Interviewer: The target is a type VI secretion phage-baseplate injector from Enterobacterales. Its site mixes charged side chains with greasy ones, many on loops. How does a small helical binder satisfy both kinds?

The target sequence is: MSGIKFTTGTVSAVDEKTVRVRVRLPELDNLRTAWLEVLQRNTQNNKDYWLPDIGEQVKLLLDPYGDDGVVLGAVYSQVDRPAIASRDKRRVDFADGTFVEYDRKKHAMAIGGEIQTLILTTQGNVHIQTQNATVKASKQLTLSTITEN

The starting 66-residue minibinder is: SPYSREYLEIMAIKYEEDIILMKWRLANDQSNPNKEPEDYEDIERIYRNLPETRAKLAVARAMLAQ

Backbone model:
Amino acid sequence: MSGIKFTTGTVSAVDEKTVRVRVRLPELDNLRTAWLEVLQRNTQNNKDYWLPDIGEQVKLLLDPYGDDGVVLGAVYSQVDRPAIASRDKRRVDFADGTFVEYDRKKHAMAIGGEIQTLILTTQGNVHIQTQNATVKASKQLTLSTITEN
Amino acid sequence: SPYSREYLEIMAIKYEEDIILMKWRLANDQSNPNKEPEDYEDIERIYRNLPETRAKLAVARAMLAQ
């Protein structure tokens, strides 16, 4: 007759292949849950894949046995804060300092940080139209066509 | 000062649920043939915490019986 528990915990183990985590529950002296599913946006045709790291604070739904449940996602706290807090921005920050951002106030799209490799591949066309464009390479810049005849 | 009846009833339900969860977790952890060090730590936590939680439940029930 016990109902579903909504609670907060800290990720203590991650299984990247099954997309599951174990969560320590402070209310139970940091006892770990079983392996729980992590909510993803799509899984069948479009596939979302983003797991919390060990140490992240998460919200979860948990059955009375701690055996089945779902992690709803990570939450910010007094300790974990967003790198950039603005309602005018949609932004993802990676731990290495890489980011992807759109700023609707400045009308600016940015991809940057510690990126070592950026690859753009299309089966058709790439169109770049702007008033000004600058491309700088410190070692080599190559523009070529791959021609068969 | 003494706890209210409502508070004691809520705590008794909490302790009952905690006991159910700990017993289930213990059975599952003990049956795992591929335990890692953290699994043994979890089992040890349950061995420590289960008697304490049973005692808290017994106290809450005794106070409710008054």
């Amino acid at each position: 007759m016990s109902g579903i528990k909504f609670t907060t915990g800290t990720v203590s183990a991650v299984d990247e292949k099954t997309v599951r985590v174990r969560v320590r529950l402070p209310e139970l002296d940091n006892l770990r849950t079983a392996w729980l599913e992590v909510l993803q946006r799509n899984t069948q045709n479009n596939k979302d894949y983003w797991l919390p790291d060990i140490g992240e604070q998460v919200k979860l739904l948990l059955d009375p046995y701690g055996d089945d449940g779902v992690v709803l996602g990570a939450v910010y706290s007094q300790v974990d804060r967003p790198a950039i807090a603005s309602r005018d921005k949609r932004r993802v920050d990676f731990a290495d300092g890489t980011f992807v951002e759109y700023d609707r106030k400045k009308h600016a799209m940015a991809i940057g940080g510690e990126i070592q490799t950026l690859i753009l591949t299309t089966q058709g066309n790439v169109h770049i139209q702007t008033q000004n464009a600058t491309v700088k390479a410190s070692k080599q810049l190559t523009l070529s066509t791959i021609t068969e005849n | 000062s003494p706890y209210s009846r409502e508070y004691l009833e809520i705590m008794a339900i909490k302790y009952e649920e905690d006991i159910i969860l700990m017993k289930w977790r213990l059975a599952n952890d003990q049956s795992n043939p591929n335990k890692e060090p953290e699994d043994y730590e979890d089992i040890e936590r349950i061995y420590r915490n289960l008697p304490e939680t049973r005692a808290k439940l017994a106290v809450a029930r005794a106070m409710l019986a008054q």

Designer: We can compare each mutant with the reference, the best design so far. All structures and binding outcomes here are computed predictions, not measurements.

Interviewer: Should I prioritize W24N, in the binder's first helix?

Designer: Yes, predicted binding rises. Trp24 rests against the target's Tyr65 and Asp67. Asn24 still touches Tyr65 and adds hydrogen bonds to its backbone and to Asp67, which probably explains the gain. This mutant becomes the reference.

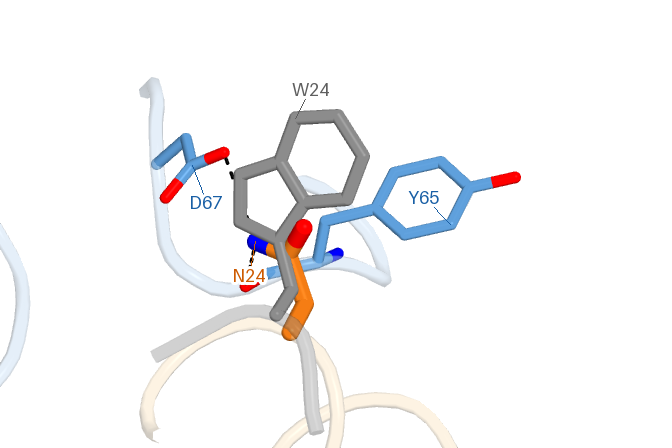
W24N beside target Tyr65 and Asp67, with the old side chain gray, the new one orange and target residues blue. Each close-up shows one of several predicted models, with close polar atoms joined by dashes; a bond that most other predictions lack is treated as absent in the text.

Interviewer: Is binding stronger or weaker with I20S, one turn away?

Designer: Neither; it is predicted about equal, so the reference stays. Both isoleucine and serine touch the target's Tyr65, suggesting that this contact doesn't need a large hydrophobic group.

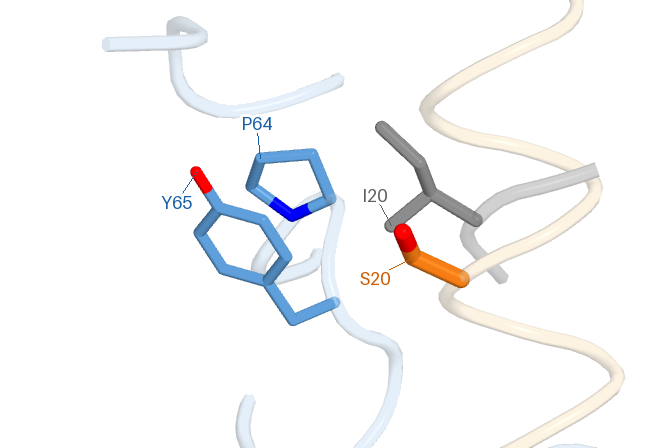
I20S with target Pro64 and Tyr65.

Interviewer: Is E17I, also in the first helix, an improvement?

Designer: No, it's a predicted step backward. Glu17 only grazes the target's Lys5, and isoleucine grazes Lys5 and Pro64. It may give up a favorable charge without gaining firm packing.

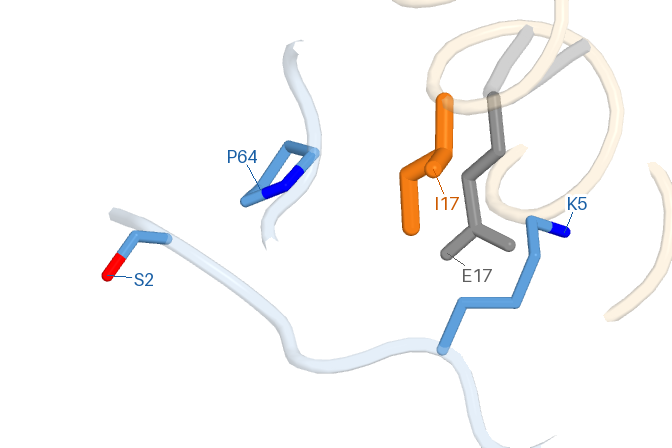
E17I with target Ser2, Lys5 and Pro64.

Interviewer: Is E38W, in the second helix, likely to make the binder stickier?

Designer: No, it is predicted far less sticky. Glu38 forms salt bridges with the target's Arg24 and Arg32, which neutral tryptophan cannot do. The mutant can't be placed reliably, so its contacts are unknown.

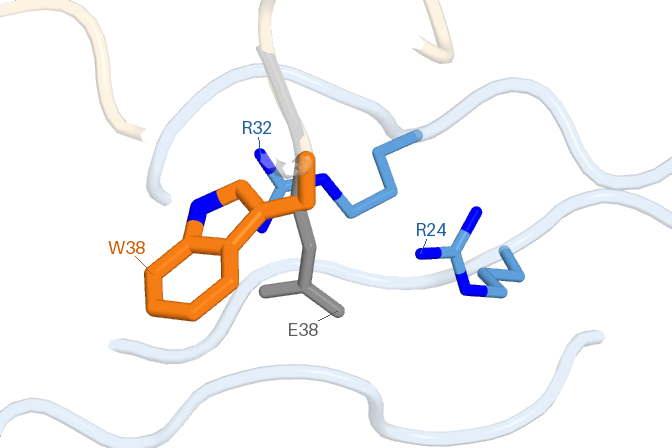
E38W laid onto the earlier design's pose, with target Arg24 and Arg32.

Interviewer: Does K14A deserve priority?

Designer: No, predicted binding falls. Neither residue makes lasting target contact from this first-helix position. The binder's Arg25 loses its salt bridge to target Asp67, but the contacts don't show why.

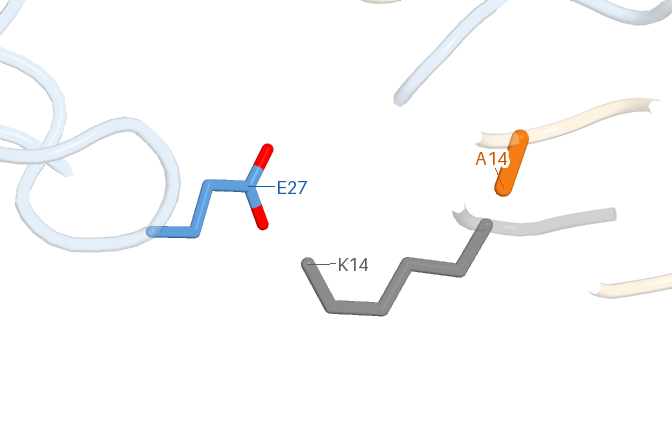
K14A with target Glu27.

Interviewer: Stronger or weaker for L21F, in the first helix?

Designer: About equal in the prediction, so leucine stays. Leu21 meets the target's Leu28 and Gly66, and phenylalanine adds Leu25, Leu31 and Tyr65. However, the binder's Arg25 and Asp42 lose touch with Leu31, perhaps cancelling the benefit.

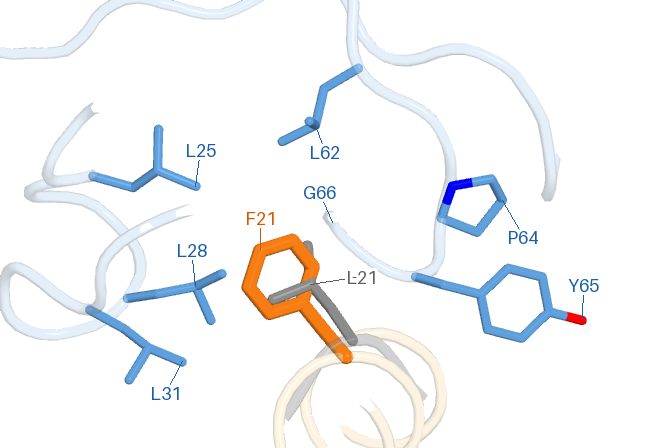
L21F with target Leu25, Leu28, Leu31, Tyr65 and Gly66.

Interviewer: Does E38Y improve on the reference?

Designer: No, it's a large predicted step backward, with no dependable binding geometry. Tyrosine's hydroxyl is polar but uncharged, so it probably can't replace glutamate's attraction to the two target arginines.

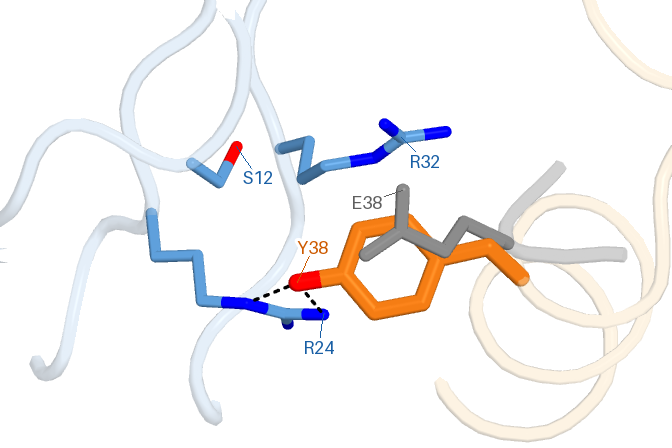
E38Y with target Ser12, Arg24 and Arg32.

Interviewer: Would N49L, in the second helix, make it stickier?

Designer: Yes, it is predicted stickier, and it joins W24N in the reference. Asn49 hydrogen-bonds to the target's Asp29, whereas leucine lies against both that residue and neighboring Leu28. Covering this greasy loop surface seems worth more than the hydrogen bond.

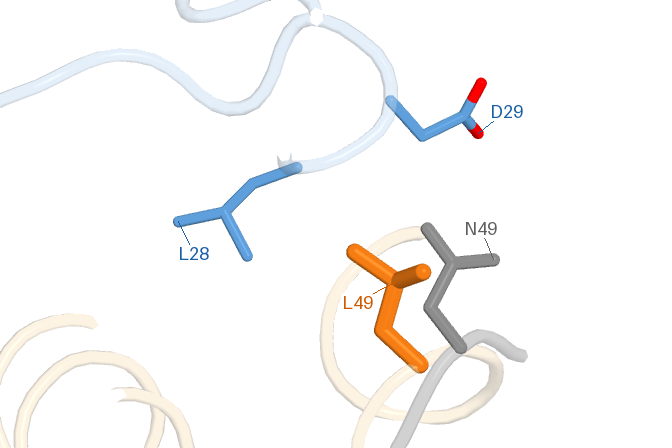
N49L with target Leu28 and Asp29.

Interviewer: Should D42W be among the binders I make first?

Designer: No, predicted binding falls sharply, and the mutant's placement is uncertain. From the second helix, Asp42 pairs with the target's Arg24 and Arg32 and touches Leu31. Tryptophan removes the charge and may crowd the interface.

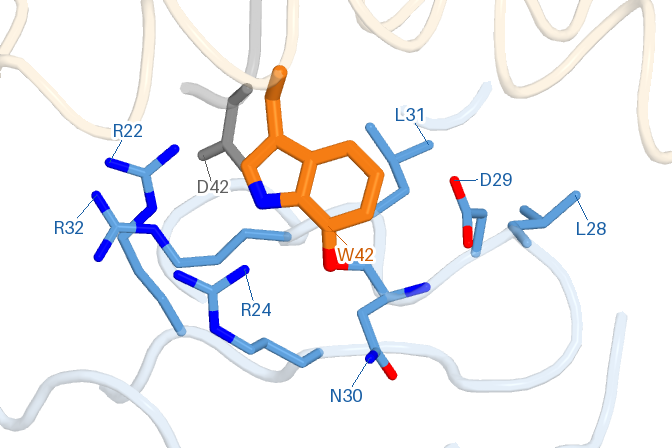
D42W with target Arg22, Arg24, Leu31 and Arg32.

Interviewer: Which word fits L21W, stronger or weaker?

Designer: Weaker, as modelled. Leucine contacts the target's Leu28, Tyr65 and Gly66; tryptophan drops Tyr65 and adds Leu25, Leu31, Thr33 and Pro64. Meanwhile the binder's Glu17 loses its hydrogen bond to target Ser2 and its packing against Pro64. The large ring may gain contacts at a neighbor's expense.

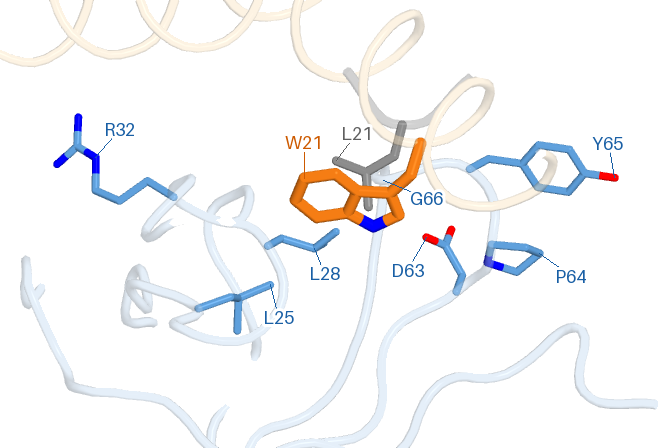
L21W with target Leu25, Leu28, Pro64, Tyr65 and Gly66.

Interviewer: Is E38D an improvement?

Designer: No, it's predicted on par, and glutamate stays. Glu38 forms salt bridges with target Arg24 and Arg32; the shorter aspartate keeps the first and still touches Arg32. Charge appears to matter more than length.

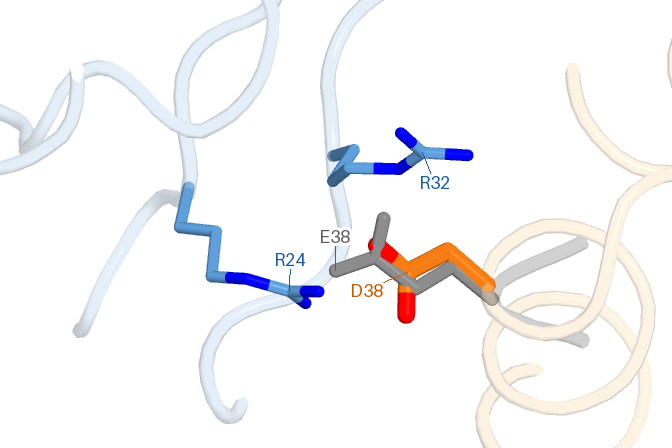
E38D with target Arg24 and Arg32.

Interviewer: Is E17I likely to make the present reference stickier?

Designer: Yes, it is now predicted stickier and is carried forward. Here Glu17 hydrogen-bonds to the target's Ser2 and Gly3 backbone and touches Pro64. Isoleucine gives up those bonds and nestles against Gly3 and Pro64. Only N49L separates this mutant from the earlier E17I one, so that distant mutation may seat the binder where isoleucine can pack properly.

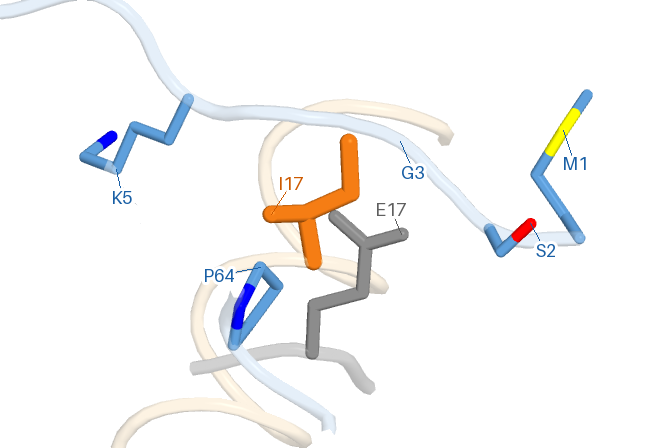
E17I with target Ser2, Gly3, Lys5 and Pro64.

Interviewer: Should I prioritize R25Y, in the first helix?

Designer: No, predicted binding drops steeply. Although close to the target's positive Arg22, the binder's Arg25 forms a salt bridge with target Asp67 and lies along Thr33 and Ala34. Tyrosine touches only target Leu31, apparently a poor exchange for that charge and reach.

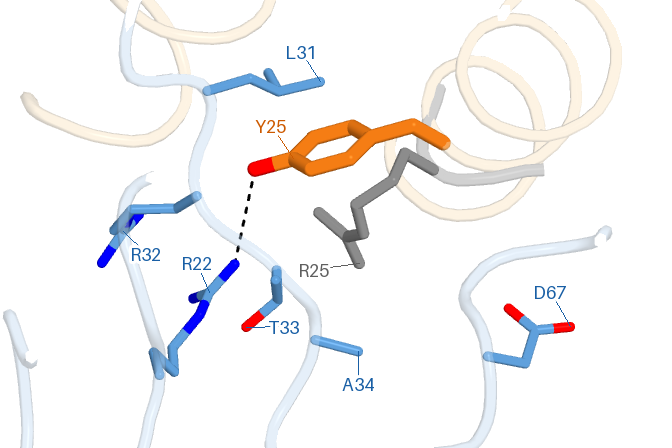
R25Y with target Arg22, Leu31, Thr33, Ala34 and Asp67.

Interviewer: Is E38M stronger or weaker?

Designer: Far weaker, by prediction. In this reference Glu38 only skims target Arg24 and Arg32, and methionine skims Leu31. Yet the binder's Asp39 and Asp42 lose their salt bridges to target Arg22 and Arg32, respectively. The acid may help position this whole stretch even with little direct contact.

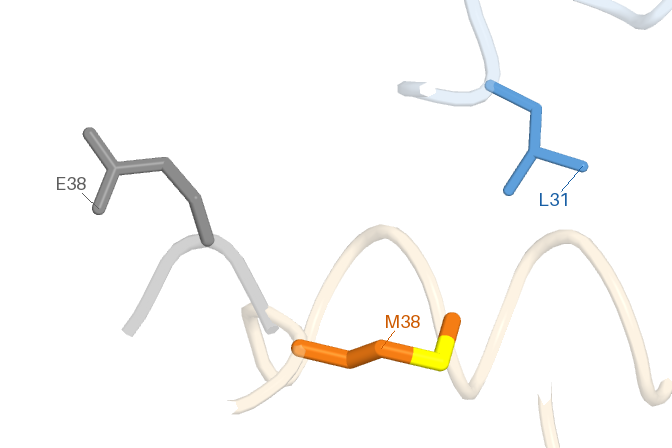
E38M with target Leu31, the old binder laid onto the new pose.

Interviewer: Does N24I improve on the reference?

Designer: No, it's a major predicted setback. Asn24 now hydrogen-bonds to the target's backbone at Pro64 and Tyr65. Isoleucine just leans on target Asp67, and its lack of a polar group is the likely cost.

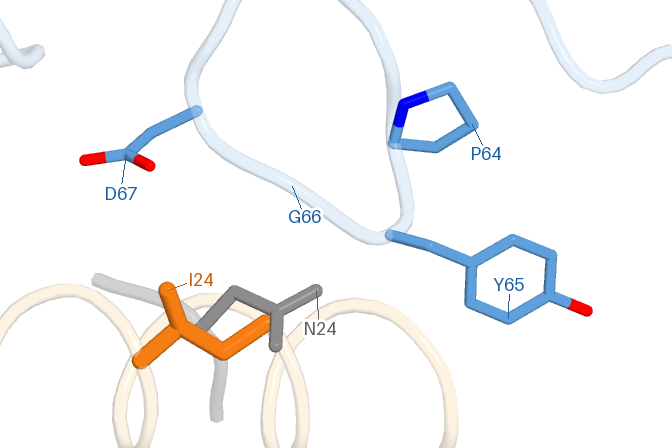
N24I with target Pro64, Tyr65, Gly66 and Asp67.

Interviewer: Would I13F, in the first helix, add stickiness?

Designer: No, expected binding is unchanged, so the reference stands. Ile13 has no consistent target contact, while phenylalanine reaches the target's Met1, Ser2 and Gly3. Chain ends are often mobile, so touching this one may be worth little.

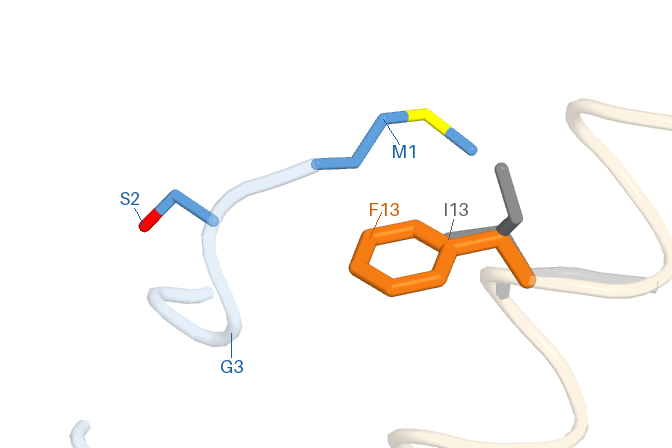
I13F with target Met1, Ser2 and Gly3.

Interviewer: Is L49R one to prioritize?

Designer: No, predicted binding falls a long way. Arginine keeps leucine's contact with the target's Asp29, without forming a salt bridge, and loses Leu28. As with asparagine here, that points to the value of hydrophobic packing.

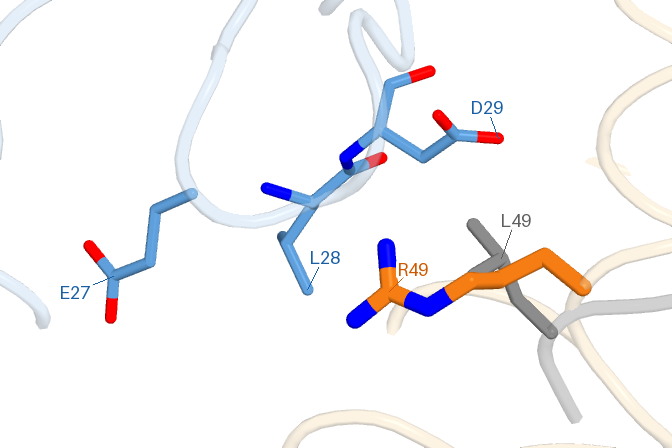
L49R with target Glu27, Leu28 and Asp29.

Interviewer: Stronger or weaker with D42R?

Designer: Much weaker in the prediction, with no trustworthy pose. Asp42 touches target Leu31 and pairs with Arg32. Reversing its charge probably turns attraction into repulsion.

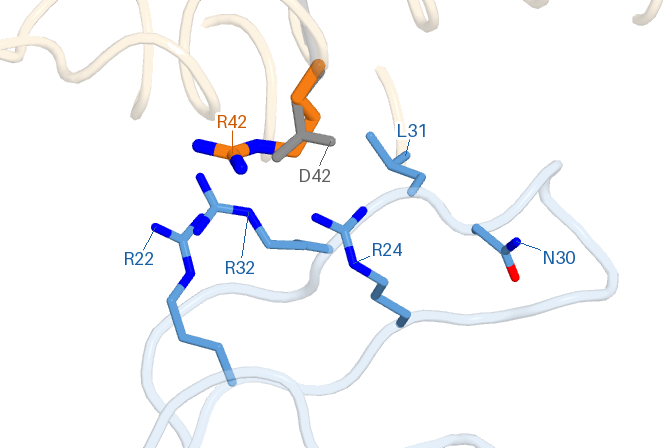
D42R laid onto the earlier design's pose, with target Arg22, Arg24, Leu31 and Arg32.

Interviewer: Is N24H an improvement?

Designer: No, predicted binding takes a step backward. Histidine rests on the target's Tyr65 but lacks asparagine's hydrogen bonds to the backbone there and at Pro64. Being polar seems insufficient without the geometry to form them.

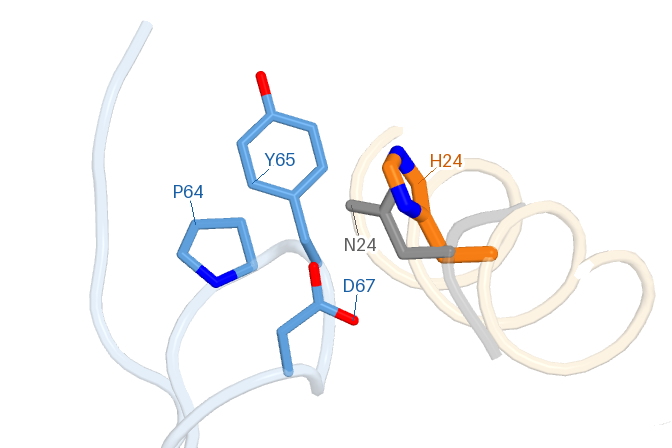
N24H with target Pro64, Tyr65 and Asp67.

Interviewer: Which design comes out best overall?

Designer: The one carrying W24N, N49L and E17I, which is predicted to bind far better than the start and has a confidently modelled interface.

Its sequence is: SPYSREYLEIMAIKYEIDIILMKNRLANDQSNPNKEPEDYEDIERIYRLLPETRAKLAVARAMLAQ

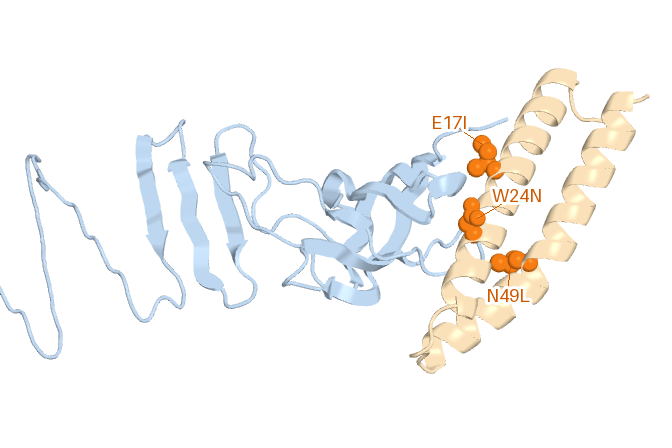
The final complex, with the target pale blue, the binder pale orange and the side chains that differ from the start as orange spheres.

Interviewer: What does this target want from a binder?

Designer: On the binder's first helix, the predictions favor Asn24 for hydrogen bonds to the target's backbone and Arg25 for pairing with target Asp67. Position 21 takes leucine or phenylalanine against target Leu28, and Ile17 helps beside target Pro64 once the binder has Leu49. Positions 13 and 20 tolerate the mutations tried.

On the second helix, they favor an acid at 38 and Asp42 facing the target's arginines. The binder's Asp39 also forms salt bridges there, though no mutant tests it. Farther along, they favor Leu49 against target Leu28.

They disfavor replacing the acids at 38 and 42 with neutral or positive side chains, losing the hydrogen bonds at 24, and introducing alanine at 14, tryptophan at 21, tyrosine at 25 or arginine at 49.